# Nanobody variants against a gamma-butyrobetaine hydroxylase-like domain

The target is a bacterial gamma-butyrobetaine hydroxylase-like N-terminal domain-containing protein.

Target sequence: MATPRPTEITLHQQSRRLDIAFDDGQRFELPCEYLRVFSPSAEVRGHGPGQEVLQTGQRNVEISAIEPVGVYAVKLVFSDGHDTGLYSWDYLYDLGARQVSNWKSYLARLDQAGASRDVASPSPPKGKGGCSA

Starting nanobody, numbered sequentially: EVQLVESGGGLVQPGGSLRLSCAASGFPLSLLLMAWYRQAPGKGRELVAGITTDGSTKYADSVKGRFTISRDNAKNTLYLQMNSLRPEDTAVYYCAADISRVVKPFEDLDYWGQGTLVTVSS

Here is the predicted structure of the unmutated complex.
């Protein structure tokens, strides 16, 4: 099955989102935070199944650069220095299509871990200092 | 990787016309914000014209009404039509591009061609 191709990619700096449209008529508005916490890099996915690293404190993250990589992907450079995620058109489409369910799952993971989208708070459970995620 | 190659520069008399081309490769031009810059001898680079992915255009005051920026997405090529040329238009003209952005869209573009020389003299 042919992968939809992007027809528009635009960074909205003030609203901190990447807008992308595909040739199948789908249009997605992808917040920078969402893209950051679902980065496809090994830093986020971990080194095997079940080793995904919960991303926290990313509410205000921005994209500072978008680098074309070949004709099928972009690298997103984030304001916190994260630049190791290569976002293929397939992955961006999947993120858009599953945005509601992915975000709900992420919020549930934050709640279960006692973690926050904001900078670290003194309320997190023991082990905060030993968790480097 | 985005690569940009300009062509179409040359020597032209005042009042004459030239059309510059910028062939893009390595990424679809339709996804890029693009601009023409120029640099006269001893001066800094200045924006001449820009075009967004949706076709909106911006021109320097000194070229309004004389220059027209356009693109052909099927040929992956950007153009600058320059009419009523003046000696002060003499410069190296550069094609530039980046991923589209809303705030200050034509500033700090990451991808640049090597330039094509335009000389306007009698």
């Amino acid at each position: 099955m042919a992968t939809p191709r992007p027809t528009e990619i635009t960074l909205h700096q003030q609203s901190r989102r990447l807008d992308i449209a595909f040739d199948d008529g789908q249009r997605f508005e992808l917040p920078c935070e969402y893209l950051r916490v679902f980065s496809p890099s090994a830093e986020v996915r971990g080194h095997g199944p079940g080793q995904e690293v919960l991303q926290t404190g990313q509410r205000n993250v921005e994209i500072s650069a978008i680098e074309p990589v070949g004709v099928y992907a972009v690298k997103l450079v984030f304001s916190d220095g994260h630049d190791t995620g290569l976002y293929s058109w397939d992955y961006l489409y999947d993120l858009g299509a599953r945005q509601v369910s992915n975000w709900k799952s992420y919020l549930a993971r934050l709640d279960q871990a006692g973690a926050s989208r904001d900078v670290a708070s003194p309320s997190p459970p023991k082990g905060k200092g030993g968790c480097s995620a | 990787e985005v690569q940009l190659v300009e062509s179409g520069g040359g020597l032209v008399q005042p009042g004459g016309s030239l059309r510059l081309s910028c062939a893009a490769s390595g990424f679809p031009l339709s996804l890029l914000l693009m601009a023409w810059y120029r640099q006269a001898p001893g001066k800094g680079r200045e924006l001449v014209a820009g075009i967004t992915t949706d076709g909106s255009t911006k021109y320097a005051d000194s070229v309004k009404g004389r220059f027209t920026i356009s693109r052909d997405n099927a040929k992956n090529t950007l153009y600058l039509q320059m009419n009523s040329l003046r000696p002060e238009d003499t410069a190296v003209y550069y094609c530039a591009a980046d991923i589209s952005r809303v705030v200050k869209p034509f500033e700090d573009l990451d991808y640049w061609g090597q330039g094509t020389l335009v000389t306007v003299s009698s």

Every structure and binding effect described here is computed rather than measured.

## The CDR1 and CDR3 contacts

Is the binder swap Phe27→Ile tolerated without loss of affinity? In the starting design, our first incumbent, this CDR1 ring rests against target Pro68, Val74 and Trp89.

Prediction: No, affinity falls sharply. No reliable bound pose emerges. A smaller, branched side chain probably cannot span this hydrophobic patch as the ring does.

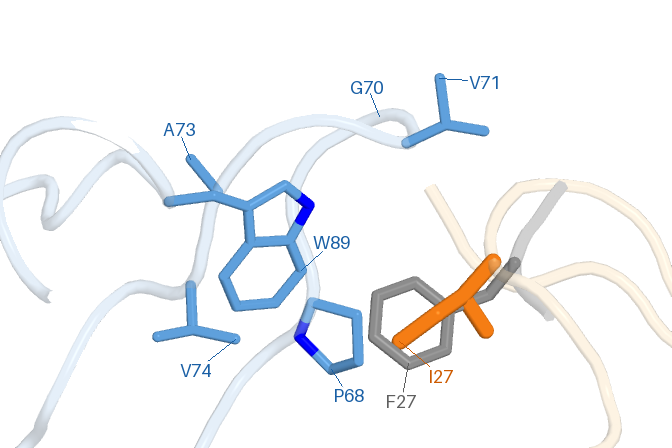
Phe27→Ile, with the old side chain gray, the new one orange, and target residues including Pro68, Val74 and Trp89 blue. Only one of the repeated predictions is pictured each time, with dashes for its possible hydrogen bonds; the text follows the consensus of the predictions, so the two can differ.

Should I expect Ile99→Leu with Val102→Arg to boost binding? In CDR3, Ile99 touches target Ile9, Ile66 and Pro68. Binder Val102 lies against target His12 and makes backbone hydrogen bonds to Leu11 and Gln13.

Prediction: No, expect a steep decline. The binder cannot be placed with confidence. Either the altered branching or the long, charged side chain could be responsible.

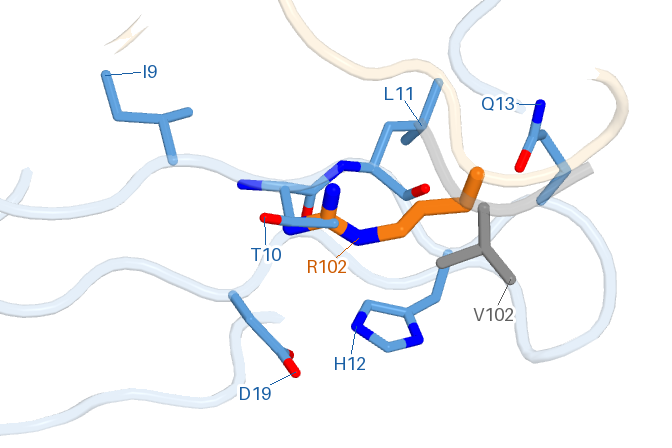
Val102→Arg, overlaid on the incumbent's pose near target Leu11, His12 and Gln13.

Does Leu31→Phe cost us anything in binding? This CDR1 leucine sits along target Pro6, Thr7, Glu8 and Ile9.

Prediction: Yes, a great deal of binding is lost. The design has no dependable pose, perhaps because a rigid ring is too bulky for the space leucine fills.

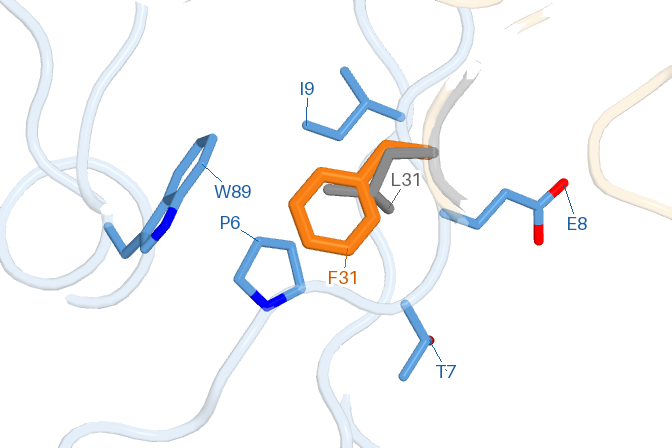
Leu31→Phe beside target Pro6 through Ile9 and Trp89.

Does Arg101→Asn favor or disfavor binding? This CDR3 arginine leans on target Gln13.

Prediction: It strongly disfavors binding. No convincing complex forms. Asparagine may be too short to supply the packing that arginine's long chain offers.

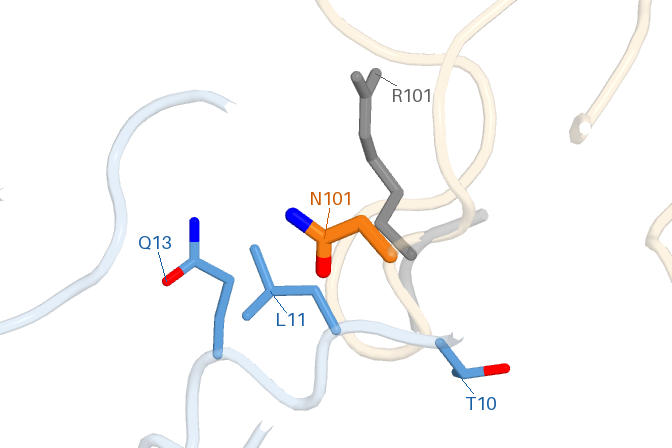
Arg101→Asn near target Thr10, Leu11 and Gln13.

Is binding gained or reduced with Ile99→Val and Val102→Phe? The isoleucine meets target Ile9, Ile66 and Pro68, while the valine runs along target Leu11 to Gln13.

Prediction: Greatly reduced. Binder Val99 keeps target Ile9 and Ile66 but loses Pro68, and binder Phe102 retains its predecessor's contacts. Thinner packing or the ring's bulk may contribute, but these contacts hardly explain so large a drop.

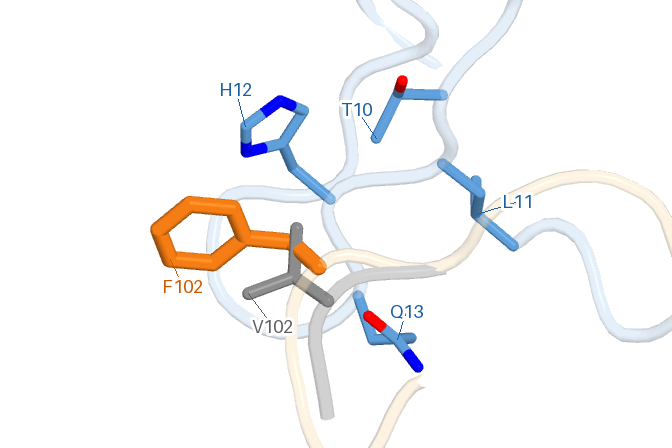
Val102→Phe alongside target Thr10 through Gln13.

Are Phe27→Ile and Tyr111→Val tolerated together? Both binder rings touch target Pro68, the tyrosine from CDR3, and the phenylalanine also reaches target Val74 and Trp89.

Prediction: No, affinity drops heavily, and the starting design remains the incumbent. The pose is uncertain. Phe27→Ile is already damaging alone, so this says little about valine at 111.

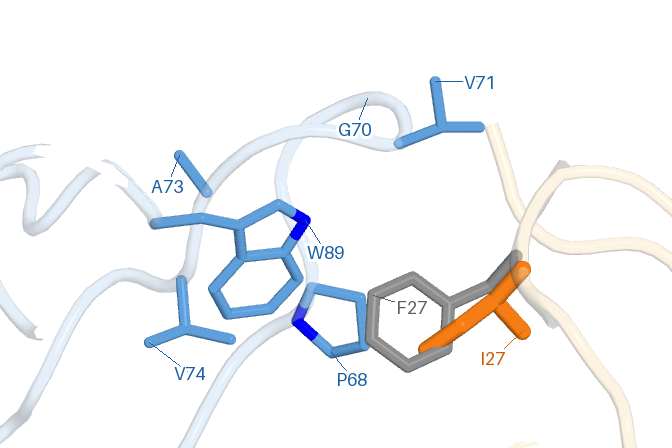
Phe27→Ile, overlaid on the incumbent's pose near target Pro68, Val74 and Trp89.

## Around target Gln13 and Glu8

Should I expect Val103→Tyr to boost binding? This CDR3 valine contacts target Gln13 and Gln14, and its backbone hydrogen-bonds to Gln13.

Prediction: Yes, a boost is likely, and this design becomes the incumbent. Tyrosine keeps both interactions with target Gln13 but gives up Gln14. Its polar-tipped ring may suit these polar surroundings, though no new contact accounts for the gain.

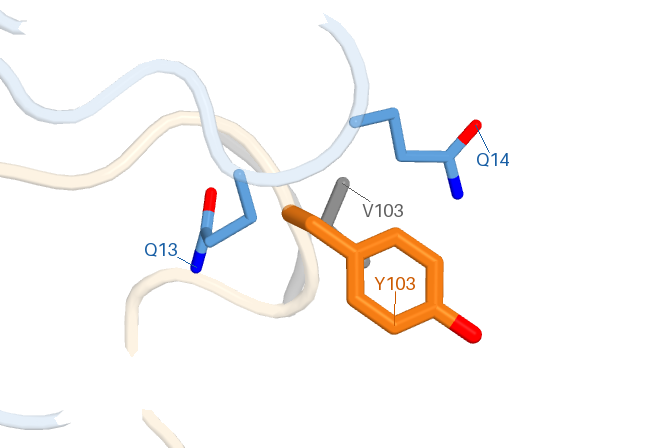
Val103→Tyr beside target Gln13 and Gln14.

With Tyr103 in the binder, does Arg101→Asn cost us anything? The arginine still rests on target Gln13.

Prediction: Yes, binding is far weaker. Asparagine only grazes target Leu11 and Gln13. Binder Val102 and Tyr103 both lose their backbone hydrogen bonds to target Gln13, and the tyrosine trades its packing there for Gln14. Binder Leu31 picks up target Trp89. Arginine seems to hold the neighboring backbone in position for hydrogen bonding.

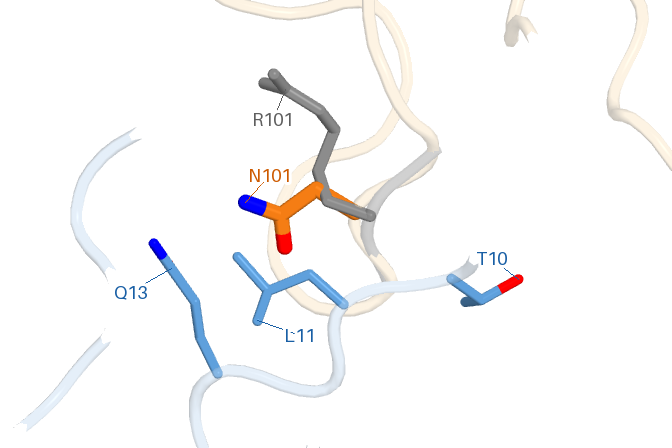
Arg101→Asn with target Thr10, Leu11 and Gln13.

Does Asp54→Arg favor or disfavor binding? This CDR2 aspartate has no lasting contact with the target.

Prediction: It favors binding, and Arg54 joins Tyr103 in the incumbent. The arginine forms a salt bridge with target Glu8, although it also comes near the positive target Arg27. The attraction gained by lengthening the side chain and reversing its charge apparently outweighs that repulsion.

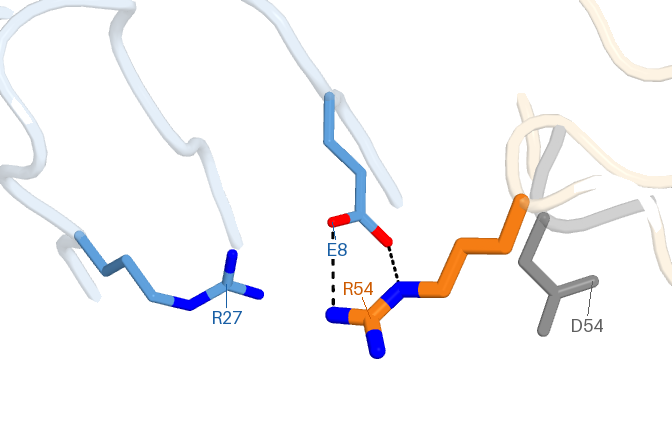
Asp54→Arg near target Glu8 and Arg27.

## CDR1, CDR3 and their flanks

Is binding gained or reduced with Phe27→Ser and Arg101→Leu? In the incumbent, the ring contacts target Pro68 and Trp89, and the arginine contacts target Gln13.

Prediction: Severely reduced. No trustworthy pose is found. Serine offers little to a hydrophobic patch, and leucine lacks arginine's reach and charge, but their effects cannot be separated here.

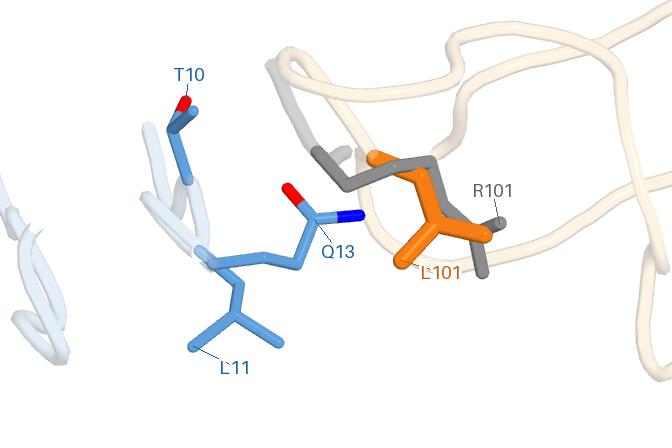
Arg101→Leu, overlaid on the incumbent's pose near target Thr10, Leu11 and Gln13.

Is Ser30→Ile tolerated without loss of affinity? This CDR1 serine just brushes target Thr7.

Prediction: Yes, affinity is about unchanged, and the incumbent keeps its serine. Isoleucine makes the same glancing contact. Elsewhere, binder Ser100 gains a hydrogen bond to target Thr10, while binder Ile99 loses its packing against target Ile9. Position 30 is probably too peripheral to matter much.

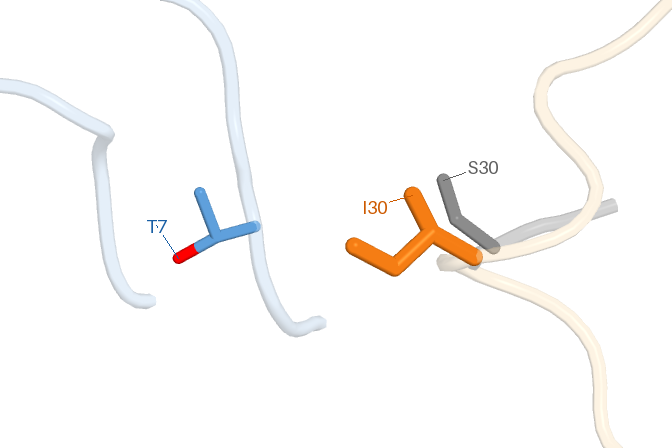
Ser30→Ile beside target Thr7.

Should I expect Asp110→Ser with Tyr111→Leu to boost binding? At this end of CDR3, the aspartate makes no consistent target contact and the tyrosine lies on target Pro68.

Prediction: Yes, a boost is likely, and both swaps enter the incumbent. Serine is likewise free of steady contact, and leucine keeps target Pro68, so the contacts leave the gain unexplained. Removing a negative charge or improving the hydrophobic fit could help, but neither swap is tested alone.

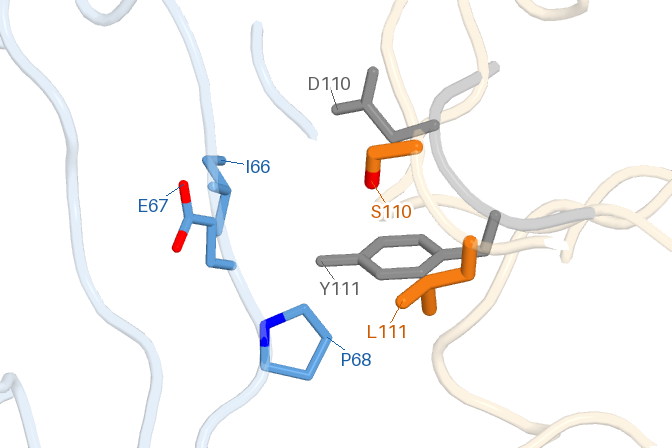
Tyr111→Leu and Asp110→Ser near target Ile66, Glu67 and Pro68.

Do Phe27→His and Tyr103→His cost us anything in binding? The phenylalanine covers target Pro68, Val74 and Trp89, and the tyrosine's backbone hydrogen-bonds to target Gln13.

Prediction: Yes, the cost is large. Binder His27 keeps target Pro68 and Trp89 and hydrogen-bonds to the Gly70 backbone, but loses Val74. Binder His103 preserves the backbone bond, and binder Ile99 regains contact with target Pro68. An extra hydrogen bond may not repay placing a polar ring on a hydrophobic patch, though losing the tyrosine could also matter.

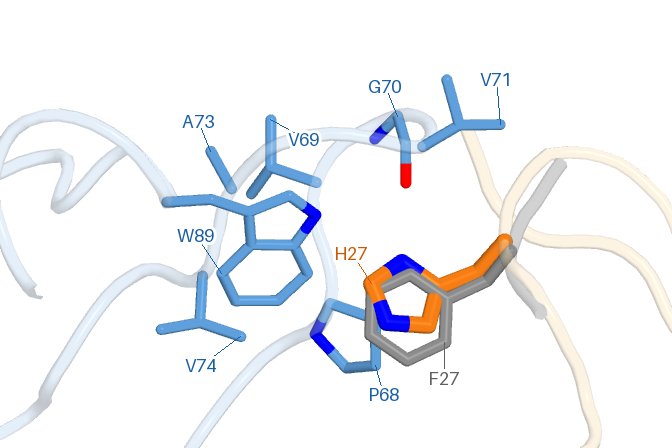
Phe27→His among target Pro68, Gly70, Val74 and Trp89.

Now that the binder carries Ser110 and Leu111, does Ser30→Ile favor or disfavor binding? The serine still only skims target Thr7.

Prediction: It does neither to any clear degree, and the incumbent stands. Isoleucine skims the same residue, again suggesting that its added hydrophobic surface has little to bury against.

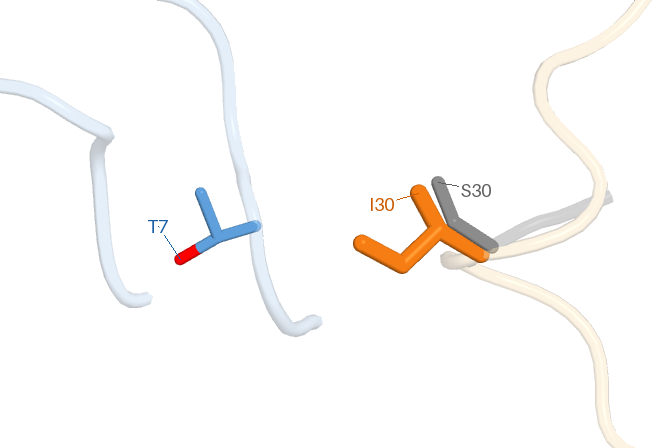
Ser30→Ile next to target Thr7.

Is binding gained or reduced with Asp98→Leu? This CDR3 aspartate makes only faint contact with target Ile66.

Prediction: Sharply reduced. The design has no credible pose, which so slight a contact does not explain. Aspartate may instead support the loop's own shape.

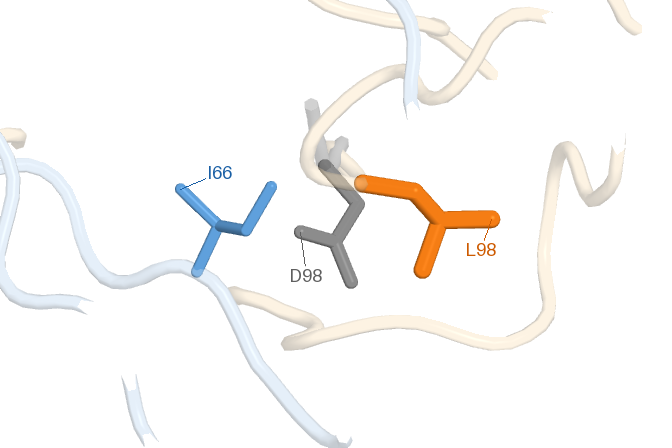
Asp98→Leu, overlaid on the incumbent's pose near target Ile66.

Are Gly26→Ala and Arg101→His tolerated without loss of affinity? The CDR1 glycine lightly touches target Gly70 and Val71, and the arginine sits against target Gln13.

Prediction: No, affinity declines, and neither swap is kept. Binder Ala26 forms a backbone-to-backbone hydrogen bond with target Val71, binder His101 still meets target Gln13, and binder Ile99 regains target Pro68. These contacts do not explain the loss. Replacing arginine is a plausible cause, given the other designs altered at 101, but losing glycine's flexibility may also count.

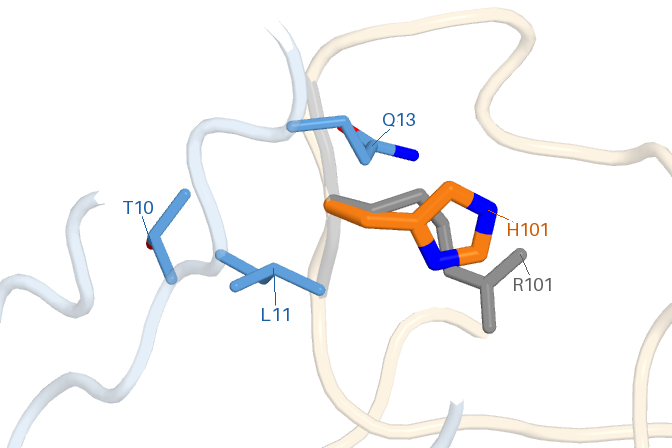
Arg101→His near target Thr10, Leu11 and Gln13.

## The whole interface

The best design of the series carries Asp54→Arg, Val103→Tyr, Asp110→Ser and Tyr111→Leu. It is predicted to bind far better than the start, with a confidently modelled interface.

Its sequence: EVQLVESGGGLVQPGGSLRLSCAASGFPLSLLLMAWYRQAPGKGRELVAGITTRGSTKYADSVKGRFTISRDNAKNTLYLQMNSLRPEDTAVYYCAADISRVYKPFEDLSLWGQGTLVTVSS

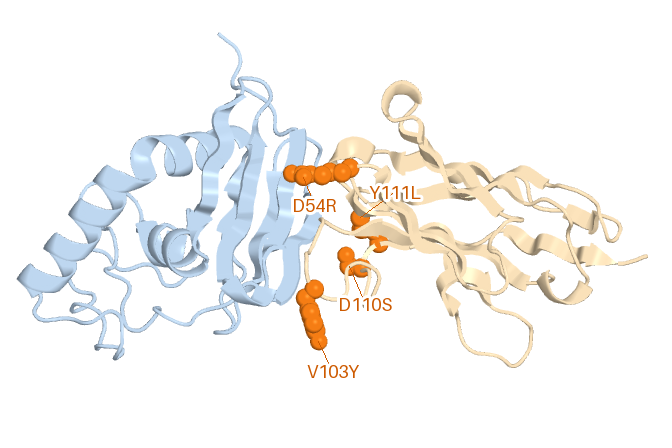
The final complex, with the target pale blue, the binder pale orange, and side chains that differ from the start as orange spheres.

The predictions favor two hydrophobic anchors in CDR1: phenylalanine at 27 over target Pro68, Val74 and Trp89, and leucine at 31 along target Pro6 to Ile9. Binder Ile99 extends this packing to target Ile9 and Ile66, while binder Val2 and Leu111 meet target Pro68.

In CDR3, they favor keeping the backbone hydrogen bonds from binder Ser100, Val102 and Tyr103 to the target stretch from Leu11 to Gln13, with a long arginine at 101 apparently supporting them. They also prefer tyrosine to valine at 103, serine and leucine as a pair at 110 and 111, and a positive arginine at 54 facing target Glu8. Binder position 30 accepts serine or isoleucine.

The predictions argue against a smaller side chain at binder position 27, a bulky ring at 31, a short side chain at 101, and leucine in place of Asp98. Polar residues at 27 and the swaps at 99 and 102 also look best avoided, though that evidence comes only from paired swaps.